# A nanobody against a DUF6968 domain

The surface we examined took in one side of a helix, the strands beside it, some loops and the tip of the amino terminus. It belonged to a DUF6968 domain-containing protein from Gammaproteobacteria, and the binder covering it was a nanobody. Every structure and every effect on binding came from computation, with a score standing in for experiment.

The target, possibly one domain of the protein: MMPKIEEVRDIIATRELVYISSSGEREKATIEIGKPYQIENEAYVCPYRVGSLSYEHIYGSVGIDSFQALELSLKTMEAELIYWVRKKGGSFEFLGEPGTGLEKNA

The starting nanobody: EVQLVESGGGLVQAGGSLRLSCVASGIITDSNSMAWYRQPPGNERDWVATIWKTYTIYADSVKGRFTVSRDNAKNTLYLQMNSLEPEDTATYYCWDQTNFIWGQGTLVTVSS

Predicted starting complex, target first:
Amino acid sequence: MMPKIEEVRDIIATRELVYISSSGEREKATIEIGKPYQIENEAYVCPYRVGSLSYEHIYGSVGIDSFQALELSLKTMEAELIYWVRKKGGSFEFLGEPGTGLEKNA
Amino acid sequence: EVQLVESGGGLVQAGGSLRLSCVASGIITDSNSMAWYRQPPGNERDWVATIWKTYTIYADSVKGRFTVSRDNAKNTLYLQMNSLEPEDTATYYCWDQTNFIWGQGTLVTVSS
Repeated sequence: MMPKIEEVRDIIATRELVYISSSGEREKATIEIGKPYQIENEAYVCPYRVGSLSYEHIYGSVGIDSFQALELSLKTMEAELIYWVRKKGGSFEFLGEPGTGLEKNA
Repeated sequence: EVQLVESGGGLVQAGGSLRLSCVASGIITDSNSMAWYRQPPGNERDWVATIWKTYTIYADSVKGRFTVSRDNAKNTLYLQMNSLEPEDTATYYCWDQTNFIWGQGTLVTVSS
């Protein structure tokens, strides 16, 4: 059984982004990913957080091993940033470049 | 904008079976990691099962009773629930973990 994830405890990586609202206001946003952990005999979860002062989601993707859970949560996190833009409008920058830096090579 | 719509919920007696469907409005592939979650009344949302390609994993509480599958040609994820118990009463949600898309849920009530 996987209880609700209240926080990302064993953080293994973070990234700072700038969220730019549709009105042009700029706000710090942070993404965090934590150490995958076993939740049941054959299931692993990799916790992650996507948030700012005005937005916060904490979730975790469940995988068949710790590698898959990590890989899934990185993809899910990228998708959640897209969801954020759809719901709230605006865009992200990373180090002054458009986007989040999570985009894959084509 | 891809949406997930669950159906197949309803009232069933303990020991019975139900099959839930989750239909995606867009294309889903084997690369999509899909999951079922459930939220019992007054409780938090619990993980039930995950499918990626042909690999499936289940929560211990449902293993052996529930089977997840998908039909990519129909953009549909299924949950076959057998030997239902009153403790299985919950709203069941479909989740595309890869794309962070939740369905709106379908209620399953198991009466004794």

Residues were numbered sequentially along each chain, without an antibody numbering scheme. Each mutant was made from the best design so far, the parent sequence, and compared with it.

## Where CDR3 and CDR2 met the helix and strands

We began in CDR3, where p.Thr98Gln with p.Phe100Lys was predicted to bind worse. In the parent sequence, Thr98 had only grazed the target's helix, while Phe100 lay against the target's Tyr59, Thr76, Ala79, Glu80 and Tyr83. The mutant could not be placed reliably. Trading an aromatic ring for a flexible, charged chain plausibly cost that packing, though the two changes were not separated.

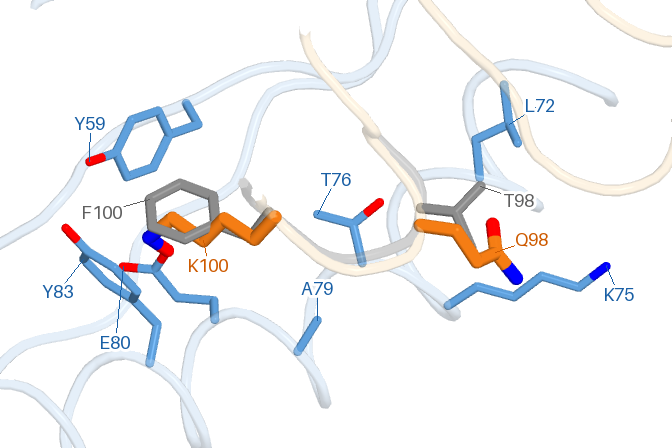
Changes p.Thr98Gln and p.Phe100Lys near the target's Leu72, Thr76 and Tyr83, with old side chains gray, new ones orange and target residues blue. Only one of the repeated predictions is pictured each time, with dashes for its possible hydrogen bonds; the text goes by what most predictions agree on, which may be fewer bonds.

In CDR2, p.Ile57Tyr was inferior by the score. The isoleucine had rested on the target's Ala43, Gly63 and Ile64, and with tyrosine no dependable arrangement emerged. A bulky ring with a polar tip may have been a poor match for this small, nonpolar patch.

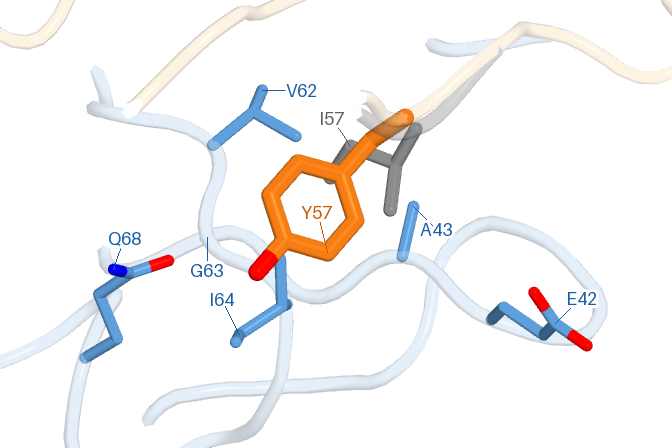
The change p.Ile57Tyr, laid onto the parent's pose, by the target's Ala43, Gly63 and Ile64.

Next came p.Thr54Arg in CDR2 with p.Gln97Glu in CDR3, and the predicted effect was strongly positive. Position 54 made no lasting contact before or after. Gln97 had leaned on the target's Ser61 and hydrogen-bonded to its Thr76 and the backbone of Val62, whereas Glu97 hydrogen-bonded to its Tyr59 and Ser61. A carboxylate is a good acceptor for such hydroxyl groups.

The binder's Tyr37 and Trp95 also gained hydrogen bonds to the target's Tyr59, as Phe100 drew away from it, and Trp52 replaced Ser33 against the target's Leu72. This network suggested a role for the glutamate, although neither change was tested alone. Both entered the parent sequence.

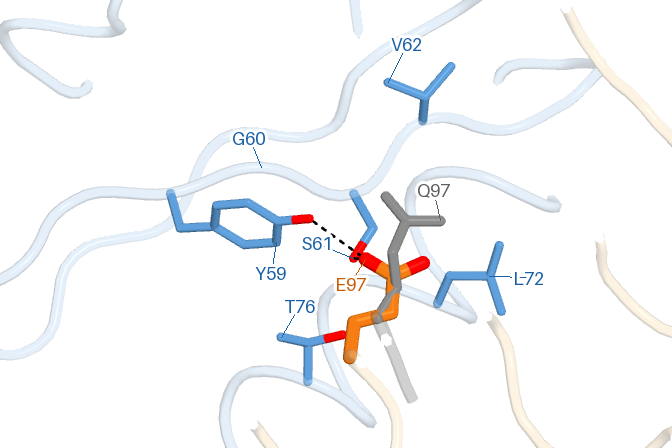
The change p.Gln97Glu beside the target's Tyr59, Ser61 and Val62.

The mutant carrying p.Ile57Val and p.Phe100Tyr was predicted to bind far worse. Ile57 had covered the target's Ala43 and Val62 through Ile64, and Phe100 had sat between its His57 and the helix. One change removed a carbon and the other added a hydroxyl, but with the mutant's position uncertain, we could blame neither individually.

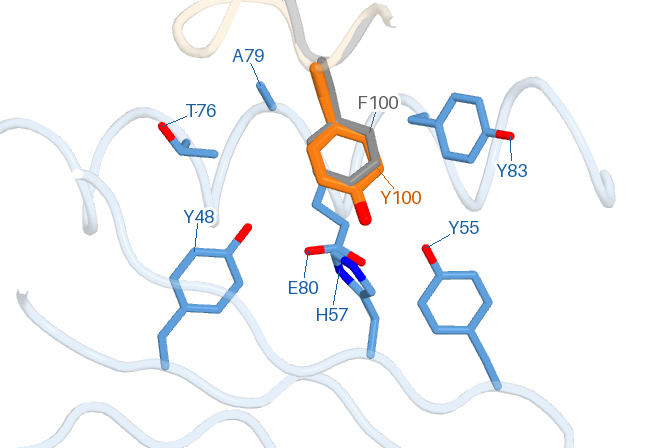
The change p.Phe100Tyr, laid onto the parent's pose, among the target's His57, Glu80 and Tyr83.

Pairing p.Ile57Val with p.Glu97Ala also had a large negative predicted effect. Again the model found no trustworthy placement. Alanine could not have kept the glutamate's hydrogen bonds to the target's Tyr59 and Ser61, but the shorter valine, shared with the previous mutant, might also have been responsible.

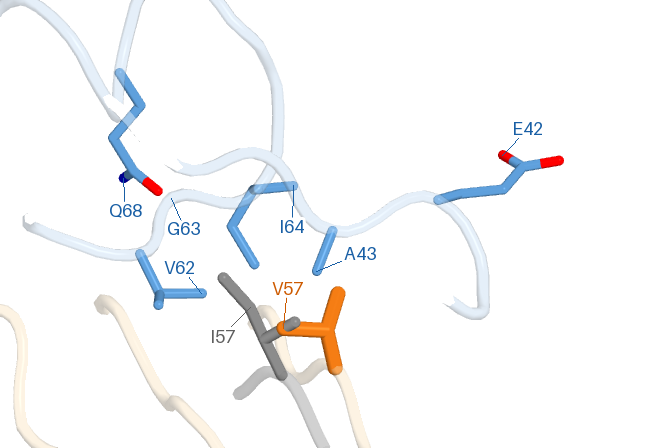
The change p.Ile57Val near the target's Ala43, Val62 and Ile64.

On its own, p.Ile57Leu was far inferior by the score. Leucine kept the target's Gly63 and Ile64 but exchanged Ala43 and Val62 for Glu42, while the binder's Trp52 lost the target's Leu72. Because leucine and isoleucine differ only in branching, this patch seemed to select for shape as well as hydrophobicity.

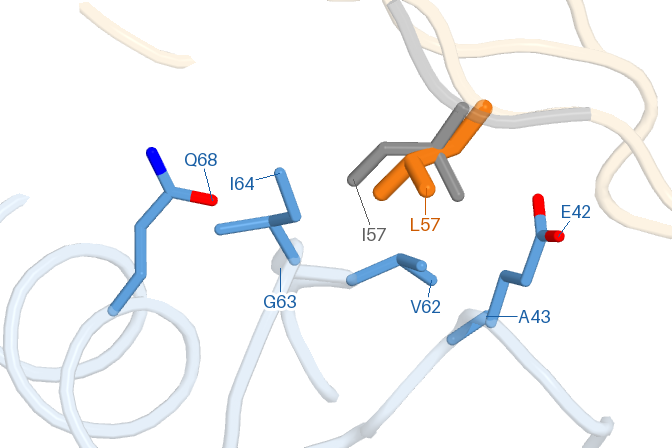
The change p.Ile57Leu against the target's Glu42, Gly63 and Ile64.

Further along CDR2, p.Ala59Asp was predicted to bind much worse. The alanine had just brushed the target's Glu40, and the mutant had no well-defined position. Repulsion was a reasonable guess, since the binder's Asp60 already held a negative charge near that glutamate.

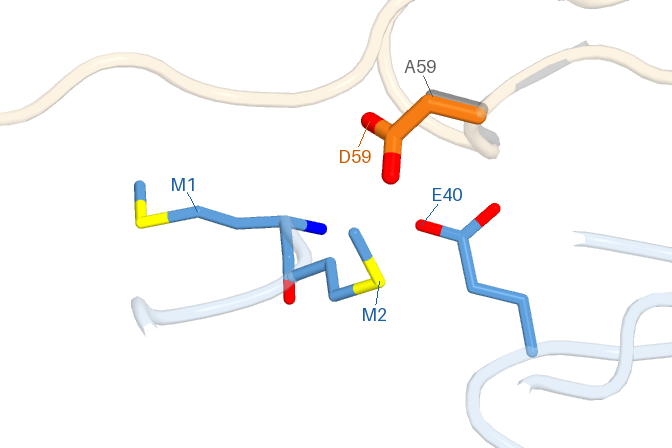
The change p.Ala59Asp, laid onto the parent's pose, near the target's Met1, Met2 and Glu40.

## Along the helix and the loop edge

Back in CDR3, p.Thr98Pro was predicted to bind better. Threonine had scarcely reached the target's Ala79, whereas proline settled against its Leu72 and Lys75. The binder's Ser33, Trp52 and Trp95 gained packing on the target's Leu72, Ile64 and Thr76 respectively, while Trp47, Trp52 and Ile57 gave up its Ile39, Leu72 and Gly63. Proline's nonpolar ring probably suited the helix surface and may have stiffened the loop. The change joined the parent sequence.

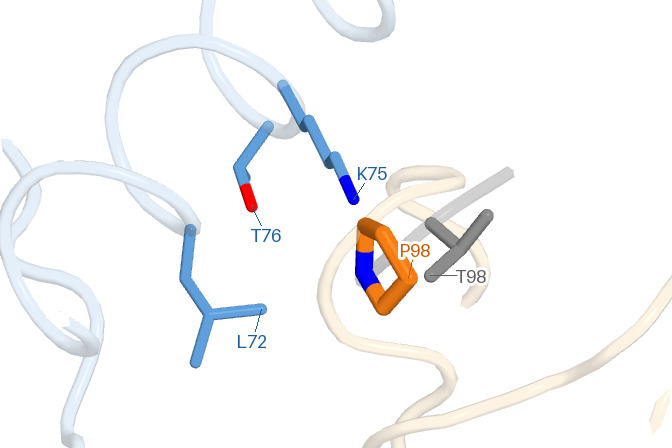
The change p.Thr98Pro beside the target's Leu72, Lys75 and Thr76.

For p.Thr56Glu in CDR2 with p.Phe100Tyr, the predicted effect was sharply negative. Position 56, previously out of contact, now brought an acid to the fringe of the target's Glu42. Tyr100 kept the phenylalanine's neighbours, added the target's Thr76 and hydrogen-bonded to its Glu80. Those gains did not explain the result, although like-charge repulsion or the cost of burying a hydroxyl might have.

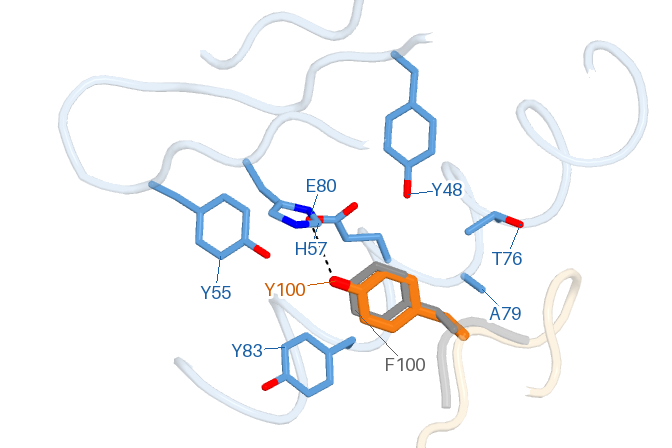
The change p.Phe100Tyr among the target's His57, Thr76, Glu80 and Tyr83.

The score rated p.Ser33Val in CDR1 with p.Thr56Ile far inferior. Valine extended the serine's contact with the target's Leu72 to Gln68, and Ile56 stayed clear of the target. The whole binder shifted, however. Its Glu97 gained a salt bridge to the target's Lys75, but its Tyr37 lost the hydrogen bond to Tyr59, and Trp47 and Trp52 left the target's Met2 and Gln68. Extra bulk at position 33 may have displaced it, though that change was not isolated.

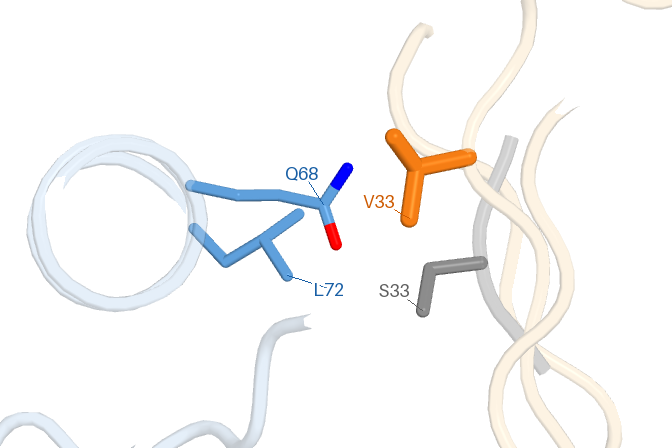
The change p.Ser33Val by the target's Gln68 and Leu72.

With p.Tyr58Ala in CDR2, predicted binding was essentially unchanged, and we kept the parent sequence. Tyr58 had made a backbone hydrogen bond to the target's Glu42, while alanine only skimmed its Glu40. Apparently neither the ring nor that bond contributed much.

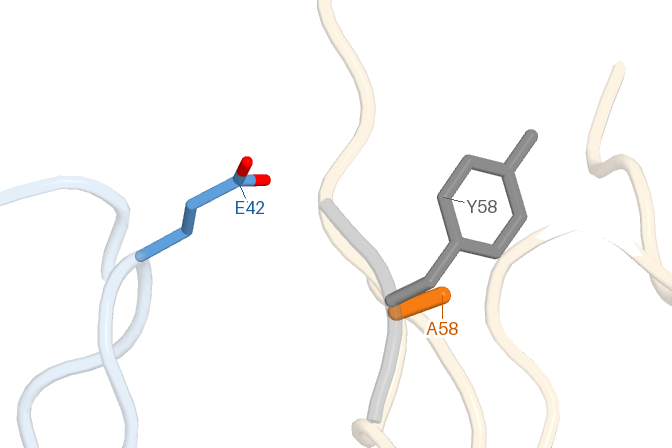
The change p.Tyr58Ala near the target's Glu42.

The CDR3 change p.Asn99Gln was predicted to bind far worse. Both amides merely grazed the target's Ala79, so local contacts offered no explanation. Elsewhere, the binder's Trp47 regained the target's Ile39, but Asp46 lost its hydrogen bond to the Met2 backbone, and Trp52 and Trp95 left the target's Gln68 and Thr76. Asparagine may have helped to shape the loop.

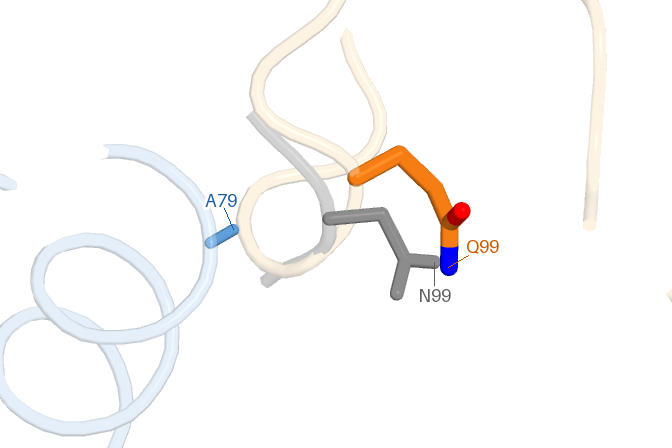
The change p.Asn99Gln near the target's Ala79.

Next door, p.Pro98Ser had a strongly negative predicted effect. Serine abandoned the target's Leu72 and Lys75 for a faint touch on Ala79, much like the original threonine. The binder's Trp95 and Glu97 lost packing too, and a new salt bridge from its Glu1 to the target's Arg86 did not compensate. This again suggested that proline supported its neighbours.

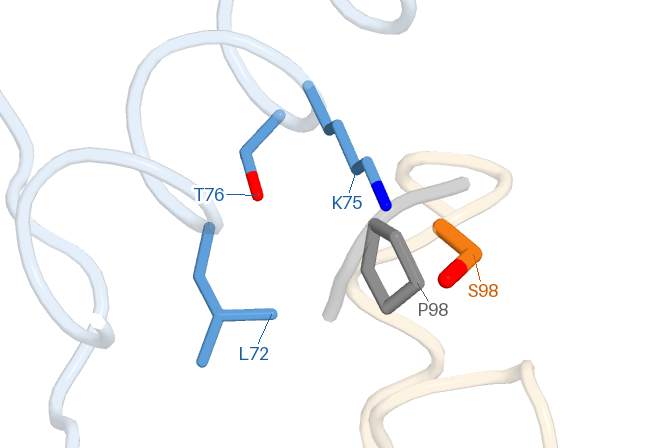
The change p.Pro98Ser by the target's Leu72, Lys75 and Thr76.

The p.Phe100Val mutant was markedly inferior by the score. Phenylalanine had spanned the target's His57, Ala79, Glu80 and Tyr83, but valine reached only Ala79. The binder's Trp95 lost its hydrogen bond to the target's Tyr59, and Trp47 and Trp52 lost packing. A small hydrophobic group appeared unable to fill this broad site.

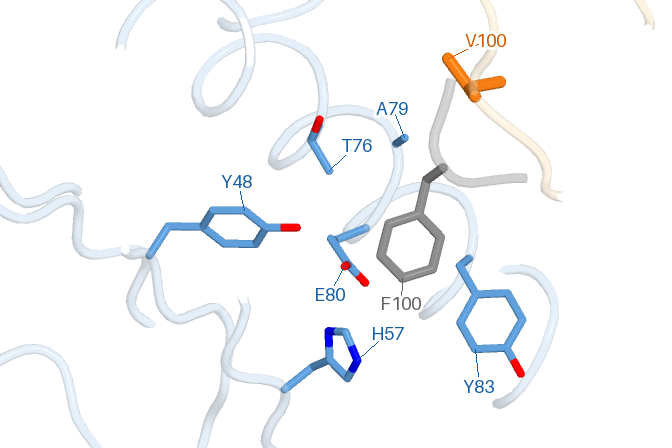
The change p.Phe100Val among the target's His57, Ala79, Glu80 and Tyr83.

Together, p.Ala59Val and p.Asn99Ile were predicted to bind much worse. Val59 reached the target's Met1, while Ile99 lost even the asparagine's slight contact. The binder's Asp60 gave up its backbone hydrogen bond to the target's Glu40, and Trp95 lost both its bond to Tyr59 and its packing on Thr76. Either branched side chain could have disturbed the fit.

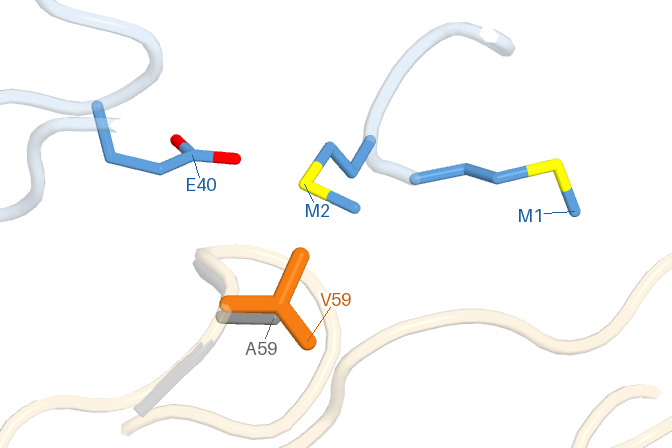
The change p.Ala59Val near the target's Met1, Met2 and Glu40.

For p.Tyr58Arg, the predicted effect was neutral, and the parent sequence stayed. Like alanine, arginine lacked the backbone bond to the target's Glu42 and made only a glancing contact with Glu40. It formed no salt bridge with either acid, although the binder's Glu97 gained a hydrogen bond to the target's Thr76.

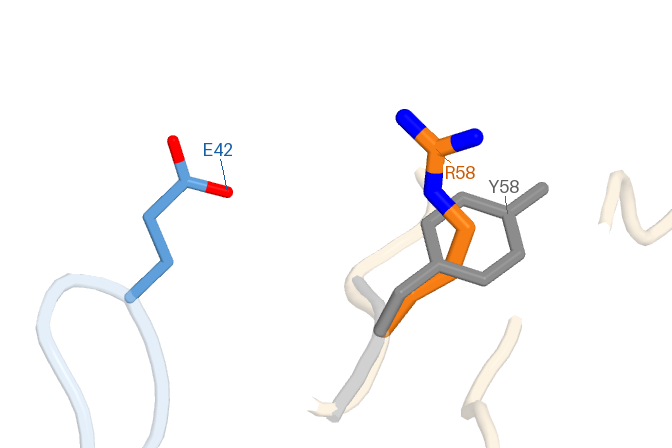
The change p.Tyr58Arg near the target's Glu42.

## The interface as a whole

The best design carried p.Thr54Arg, p.Gln97Glu and p.Thr98Pro. It was predicted to bind far better than the starting nanobody, and its interface was modelled with confidence.

Its sequence: EVQLVESGGGLVQAGGSLRLSCVASGIITDSNSMAWYRQPPGNERDWVATIWKRYTIYADSVKGRFTVSRDNAKNTLYLQMNSLEPEDTATYYCWDEPNFIWGQGTLVTVSS

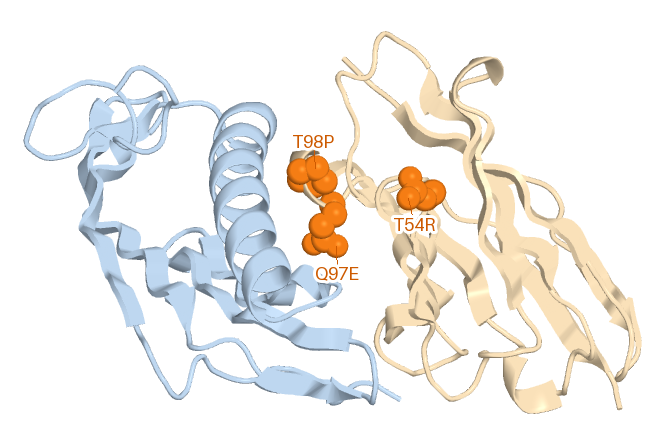
The final complex, with the target pale blue, the binder pale orange and the side chains changed from the start as orange spheres.

So what did this target want? The predictions favored hydrogen-bonding partners around its Tyr59 and Ser61, supplied by the binder's Glu97, Tyr37 and Trp95. Along its helix they favored a rigid, nonpolar proline at binder position 98 and a broad phenylalanine ring at 100. On the patch around its Ala43 and Ile64, they favored isoleucine at 57.

Around this core, the binder's Trp47 and Trp52 provided packing, and its framework residues Glu44 and Lys63 formed salt bridges with the target's Lys4 and Glu42, though none of these was varied. Binder position 58 tolerated both a small and a charged side chain.

The predictions argued against shrinking the binder's Phe100, reshaping Ile57, or replacing Ala59 or Asn99. More tentatively, they disfavored bulk at position 33 and further acids near the target's Glu40 and Glu42. An added contact was seldom enough when the established packing and hydrogen bonds gave way.